# Fitting a minibinder to a bacterial pyrophosphokinase

A tyrosine on a surface helix is the landmark of this site, offering an aromatic ring to pack against and a hydroxyl group for hydrogen bonding. The target is the bacterial folate pathway enzyme 2-amino-4-hydroxy-6-hydroxymethyldihydropteridine pyrophosphokinase, and the design is an 84-residue minibinder. All structures and binding effects here are computed rather than measured, and may be mistaken.

Target sequence: MPTAYINIGSNQGDRRANIARAVALIADTLNVKPQLSSAIESEPWGYNSDSPYLNIGLVFDTRLSPEALLDVLLSIERYISPASHRKPDGSYADRLIDIDLIAYGDTAIDMTLTPAGNSLTLPHPRMHLREFVLLPMLRLAPEWTHPVTGLTPADMLHQL

Starting binder: MTPFEKFMYMIIKDIEDGKIKDHEELMNLLTIAKARADIYGDLSEENSQKFREIKRGIIKEEDLEELKKQLIELIESVLKDYNQ

Folding the sequences together gives this model.
Amino acid sequence: MPTAYINIGSNQGDRRANIARAVALIADTLNVKPQLSSAIESEPWGYNSDSPYLNIGLVFDTRLSPEALLDVLLSIERYISPASHRKPDGSYADRLIDIDLIAYGDTAIDMTLTPAGNSLTLPHPRMHLREFVLLPMLRLAPEWTHPVTGLTPADMLHQL
Amino acid sequence: MTPFEKFMYMIIKDIEDGKIKDHEELMNLLTIAKARADIYGDLSEENSQKFREIKRGIIKEEDLEELKKQLIELIESVLKDYNQ
Repeated sequence: MPTAYINIGSNQGDRRANIARAVALIADTLNVKPQLSSAIESEPWGYNSDSPYLNIGLVFDTRLSPEALLDVLLSIERYISPASHRKPDGSYADRLIDIDLIAYGDTAIDMTLTPAGNSLTLPHPRMHLREFVLLPMLRLAPEWTHPVTGLTPADMLHQL
Repeated sequence: MTPFEKFMYMIIKDIEDGKIKDHEELMNLLTIAKARADIYGDLSEENSQKFREIKRGIIKEEDLEELKKQLIELIESVLKDYNQ
């Protein structure tokens, strides 16, 4: 069974509770026992109007295809934080949770559409730029190598 | 109550409490419910067909309240099969 690498983030409300809810719903929906990293906190960029992000890494084995897996993960994200980016009064509503599929075994996919019409690129095209992705992944999968670049999480962290 | 049953009843309750406002939100619940039914047990052909029919109705933006009723009835059918 391929190993899925997930990152979950929150900067709204009770960040730990939002992440715990996402983890529980992923685990229950997919019938998996995920391994979790410790949490990574980052300060908001710019002014202090937003809360800091809290991120964790999540790994589990799955029989789902990467396309089916992404569709389930994004449905869970949208269920926890409904997709209305505008409130009825026209203002924006911030998202409670972000769920990102980072990697799926050694699979490389260059932009495709899932059955639900979600855009899929694997590994995540910006993972190499994100300390809050690379640190959890270093802990959970230090030997993982990017199927396109050959770099490990440690290698990518050194290039930041 | 098993974790499978607990979440399936939670979907029903969310619909009954009026938390599902549009076709996109209902599609998200349908996707999760189908994934759970597939993973936790063998989905009967009858129930599999009903998932496809509700999905088509959501894509066509058929009446939301009728689609909600159909999803609740389908989840109840899946739960009945699970407990056999």

At the start, the target's Tyr79 is surrounded by Phe7, Met10 and Asp14 from the binder's first helix and by Leu29 and Ile32 from its second. Further along the second helix, Arg36, Ile39 and Tyr40 meet the target stretch from Asp28 to Asn31. Each variant is made from the best design so far and compared with it.

## Hydrogen bonds to the target's Asp28 and Tyr79

What happens when the binder's arginine 36 is mutated to aspartate? Computed binding goes down sharply. Arg36 hydrogen bonds to the backbone of the target's Asp28 and rests against Thr29, whereas the variant has no dependable bound position. A likely cause is repulsion between the new carboxylate and that of Asp28. Arginine stays.

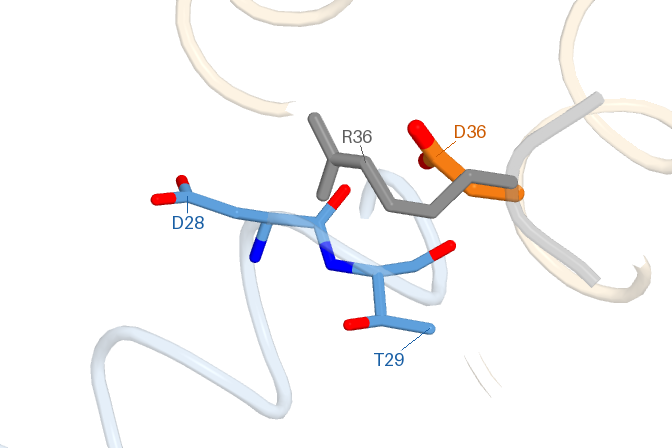
Arginine 36 to aspartate beside the target's Asp28 and Thr29, with the old side chain gray, the new one orange and target residues blue. Dashes in these pictures mark polar contacts in a single prediction; a bond that most other predictions lack is treated as absent in the text.

How does the binder fare with aspartate 14 to tyrosine, on its first helix? It is predicted to bind far worse. Asp14 forms a hydrogen bond with the target's Tyr79, and after the mutation the binder cannot be placed with confidence. A short carboxylate is a good partner for a tyrosine hydroxyl, and a long aromatic side chain probably cannot reproduce that geometry. Asp14 is kept.

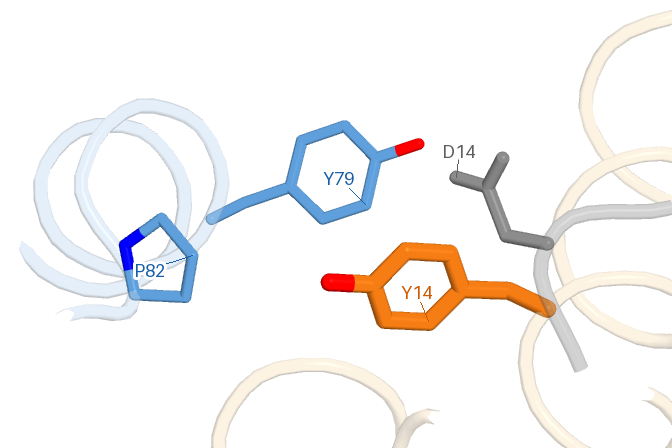
Aspartate 14 to tyrosine, with the target's Tyr79 and Pro82.

What about the binder's arginine 36 to tyrosine? This variant is also predicted to bind far worse and is dropped. The arginine's contacts with the target's Asp28 and Thr29 give way to an uncertain docking. Tyrosine adds no negative charge, so the difficulty may be a rigid ring where arginine can bend.

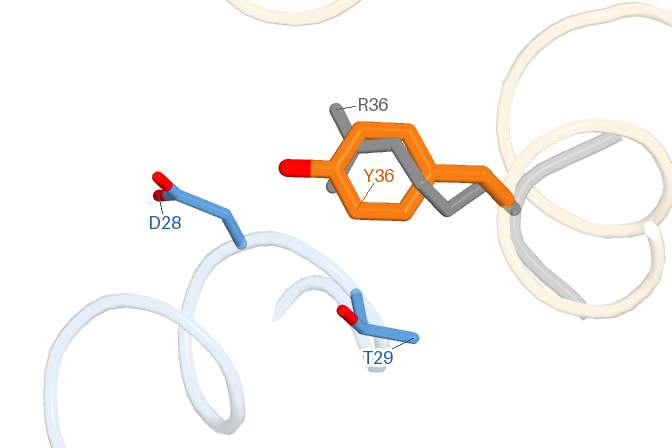
Arginine 36 to tyrosine, with the target's Asp28 and Thr29.

## The face around the target's Ser75

What follows from isoleucine 32 to tyrosine, midway along the binder's second helix? Computed binding falls steeply. Ile32 nestles against the target's Ser75, Ile76 and Tyr79, while the variant yields no reliable complex. A space that suits a compact, branched hydrocarbon seems unable to take a phenol ring, and isoleucine remains.

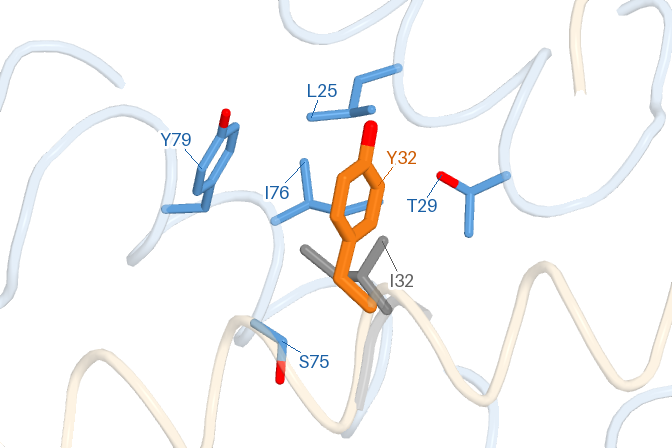
Isoleucine 32 to tyrosine, laid onto the earlier design's pose, with the target's Ser75, Ile76 and Tyr79.

Next door on the binder, what does threonine 31 to histidine do? It sends computed binding far down. Thr31 lies against the target's Ser75, and with histidine there the binder's placement becomes doubtful. The helices plausibly run too close here for an imidazole ring. The mutation is discarded.

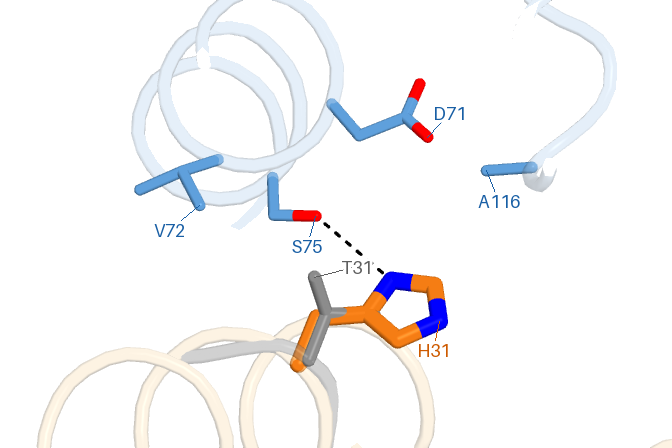
Threonine 31 to histidine, with the target's Asp71, Val72 and Ser75.

How does the binder respond to isoleucine 32 to aspartate? It is predicted to bind much worse, so the starting design stands. No trustworthy arrangement replaces the packing on the target's Ser75, Ile76 and Tyr79. Aspartate is small enough to fit, which suggests that the cost comes from burying a charge and giving up nonpolar surface.

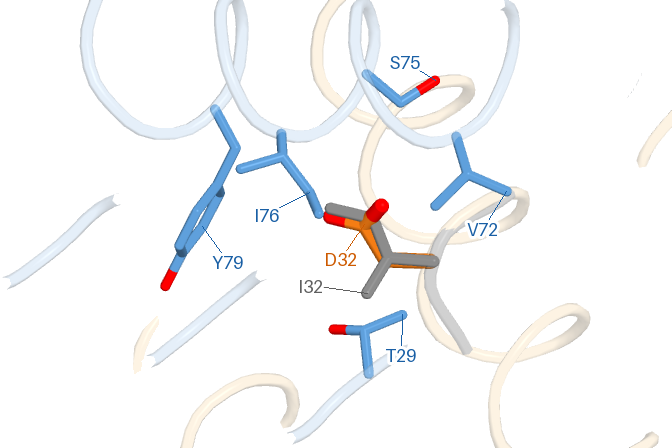
Isoleucine 32 to aspartate, laid onto the earlier design's pose, with the target's Ser75, Ile76 and Tyr79.

## Along the binder's second helix

What is the effect of the binder's isoleucine 39 to alanine? Computed binding goes up, and this variant becomes the best design so far. Alanine still touches the target's Leu30, as isoleucine does. Elsewhere, the binder's Thr31 and Ala35 gain contact with the target's Val72, and Arg36 now packs against the target's Asp28. In exchange, the binder's Phe7 leaves Tyr79, and its Tyr40 loses its packing on Asp28. The smaller side chain may let the helix settle closer to Val72.

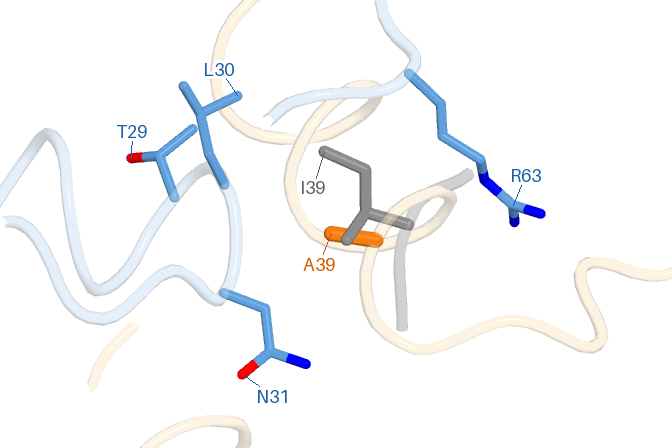
Isoleucine 39 to alanine, with the target's Thr29, Leu30, Asn31 and Arg63.

With Ala39 in place, what comes of the binder's asparagine 28 to lysine? The variant is predicted to bind far worse. Asn28 sits against the target's Ser75 and Arg78, but the lysine version finds no convincing position. Bringing a longer, positive side chain up to Arg78 is a likely problem. Asparagine is retained.

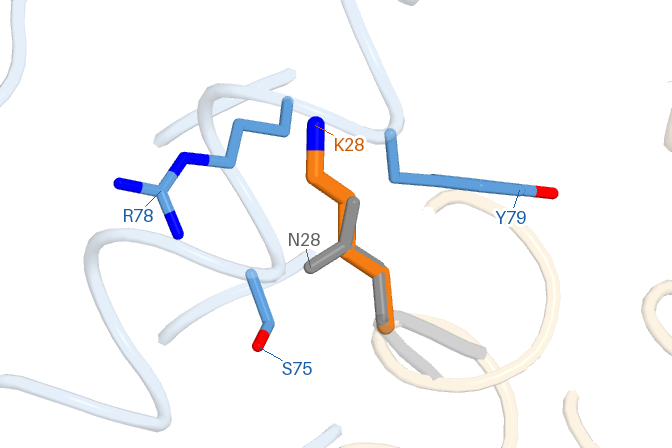
Asparagine 28 to lysine, laid onto the earlier design's pose, with the target's Ser75, Arg78 and Tyr79.

Where does isoleucine 32 to glutamate leave the binder? Its computed binding drops a long way, and the mutation is set aside. The isoleucine's fit against the target's Ser75, Ile76 and Tyr79 is replaced by a poorly defined complex. Glutamate reaches further than aspartate, but presumably still strands its charge in largely nonpolar surroundings.

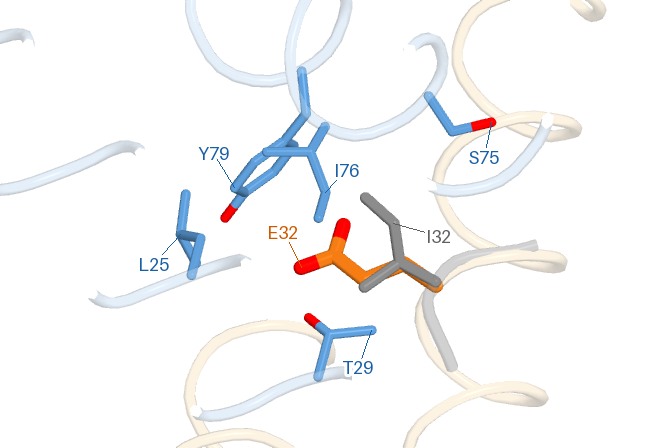
Isoleucine 32 to glutamate, laid onto the earlier design's pose, with the target's Ser75, Ile76 and Tyr79.

## Across from the target's Thr29 and Leu30

What does the binder's arginine 36 to glutamate bring? Computed binding goes down by a wide margin. In the best design so far, Arg36 leans on the target's Asp28 and Thr29 and bonds to the Asp28 backbone; with glutamate, the docking is unreliable. Both acidic replacements point to repulsion from Asp28. This one is also rejected.

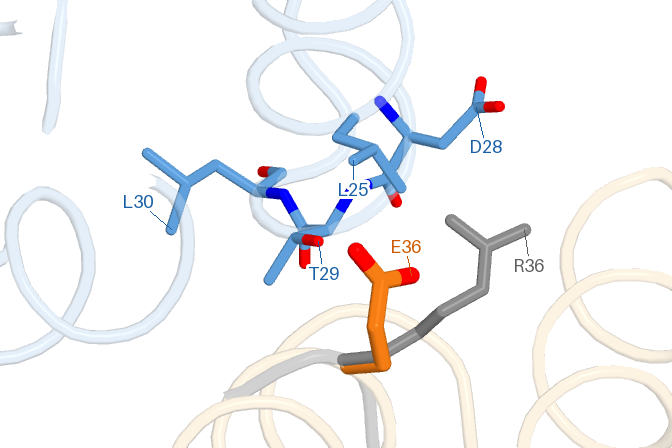
Arginine 36 to glutamate, laid onto the earlier design's pose, with the target's Asp28, Thr29 and Leu30.

And the binder's arginine 36 to alanine? This variant is predicted to bind far better and is carried forward. Ala36 gives up the hydrogen bond to the target's Asp28 and only grazes Thr29. However, the binder's Phe7 now reaches Thr29, and the backbone of its Ala39 hydrogen bonds to the target's Asn31. Losing the arginine's bond therefore cannot alone explain the earlier results at this position. A small, neutral, helix-favoring residue appears to let its neighbors fit better.

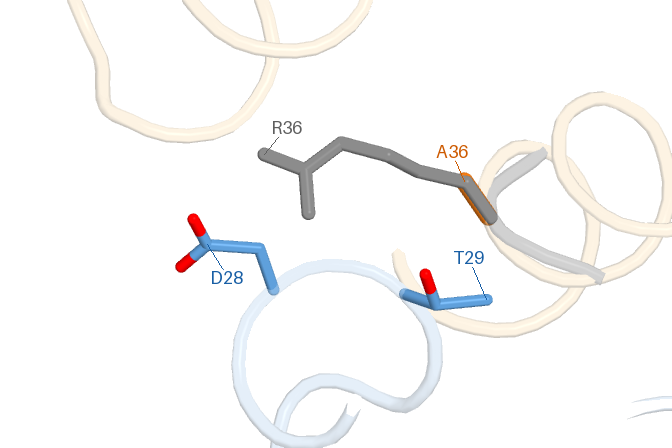
Arginine 36 to alanine, with the target's Asp28 and Thr29.

From there, how does the binder's alanine 36 to glutamine compare? Computed binding goes down heavily, so Ala36 stays. Glutamine makes fuller contact with the target's Thr29, but the binder's Phe7 loses touch with both Asp28 and Thr29. The longer side chain may prop the surfaces apart, gaining locally at the expense of the first helix.

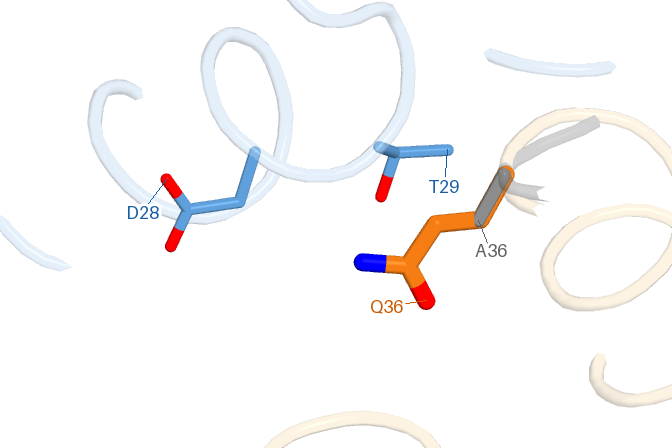
Alanine 36 to glutamine, with the target's Asp28 and Thr29.

One helical turn along, what results from the binder's alanine 39 to histidine? The variant is predicted to bind worse, and alanine is kept. His39 preserves the contact with the target's Leu30 and the backbone hydrogen bond to Asn31, and it also reaches Leu64. These contacts do not explain the decline, although alanine outranks both larger residues seen here.

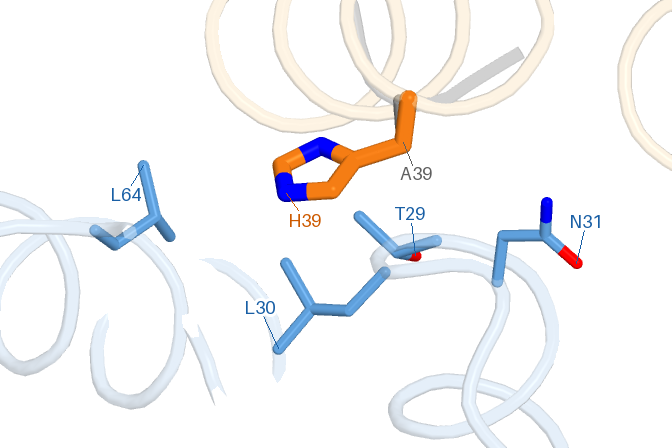
Alanine 39 to histidine, with the target's Leu30, Asn31 and Leu64.

What if the mutation is the binder's alanine 35 to leucine? Computed binding is much lower. The methyl group of Ala35 rests on the target's Val72, and the leucine variant cannot be docked with any certainty. There is probably too little room for the extra carbons. Ala35 remains.

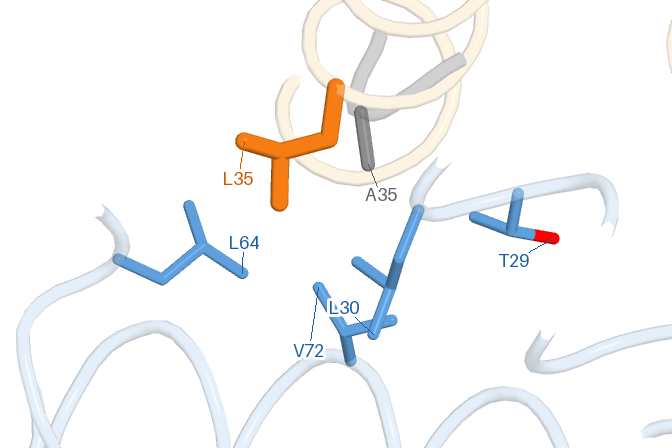
Alanine 35 to leucine, with the target's Thr29, Leu30, Leu64 and Val72.

## Between the target's Thr29 and Tyr79

How does the binder's isoleucine 32 to lysine turn out? It is predicted to bind far worse and is not adopted. Ile32 by now touches the target's Thr29 as well as Ser75, Ile76 and Tyr79, whereas lysine leaves the bound arrangement unresolved. With either charge and an aromatic ring all disfavored, this spot seems to call for a medium-sized aliphatic group.

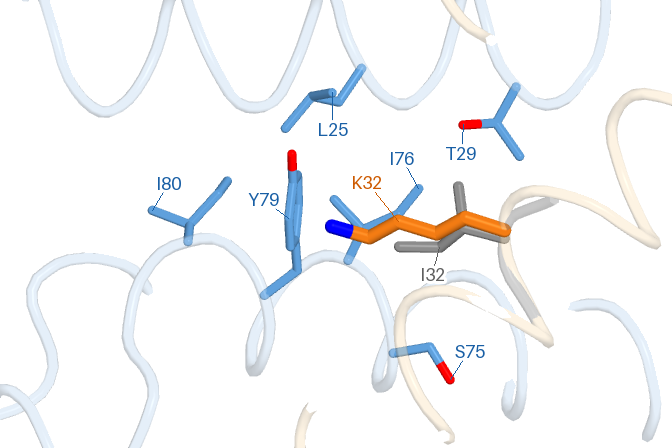
Isoleucine 32 to lysine, laid onto the earlier design's pose, with the target's Thr29, Ser75, Ile76 and Tyr79.

On the binder's first helix, what does phenylalanine 7 to leucine change? Computed binding goes up, and the mutation is kept. Phe7 contacts the target's Leu25, Asp28 and Thr29, while Leu7 retains only Thr29. Other binder residues fill in: Met10 meets Leu25, and Pro3 and Tyr40 pack against Asp28, though the backbone bond from Ala39 to the target's Asn31 is lost. A smaller hydrophobic side chain may allow more of the first helix to approach.

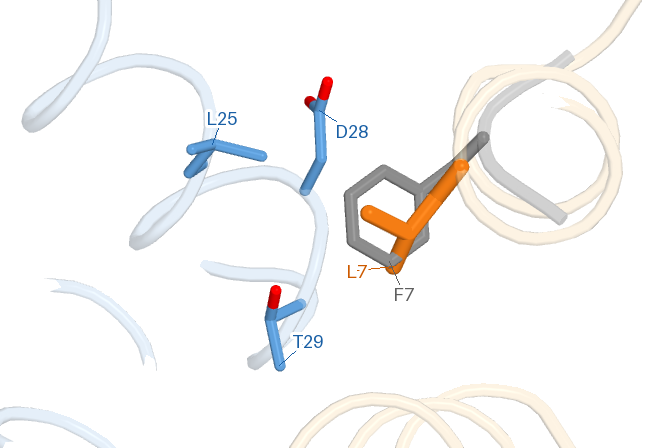
Phenylalanine 7 to leucine, with the target's Leu25, Asp28 and Thr29.

## The whole interface

The best design overall combines isoleucine 39 to alanine, arginine 36 to alanine and phenylalanine 7 to leucine. It is predicted to bind far better than the start, with a confidently modelled interface.

Final binder: MTPFEKLMYMIIKDIEDGKIKDHEELMNLLTIAKAAADAYGDLSEENSQKFREIKRGIIKEEDLEELKKQLIELIESVLKDYNQ

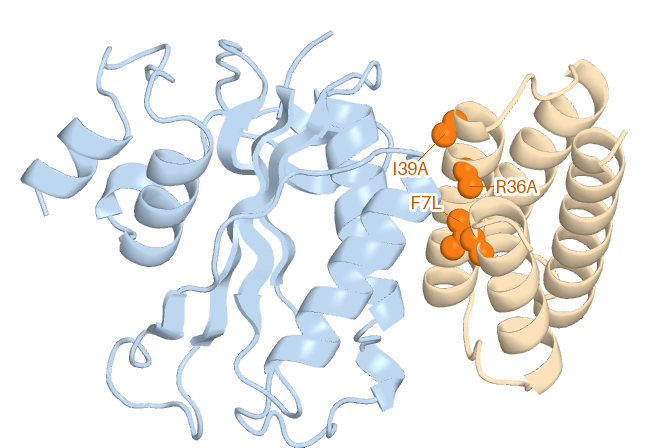
The final complex, with the target pale blue, the binder pale orange and the side chains that differ from the start as orange spheres.

The predictions favor a binder that encloses the target's Tyr79, with aspartate at 14 as a hydrogen bond partner, isoleucine at 32 for central packing, and the nonpolar Met10 and Leu29 alongside. Near the target's Ser75 they favor modest, uncharged side chains, namely the binder's Asn28 and Thr31. At the edges, the binder's Glu25 bonds to the target's Ser84 and its Tyr40 to the backbone of Asp28, though no variant tests either.

Facing the target's Thr29, Leu30 and Val72, the predictions favor less bulk: alanine at binder positions 35, 36 and 39, and leucine over phenylalanine at 7. They disfavor charge at 32, acids at 36 near the target's Asp28, lysine at 28 near its Arg78, and the rings tried at 14, 31, 32, 36 and 39. On this surface, computed binding seems to depend more on how the helices fit as a whole than on how much any one side chain touches.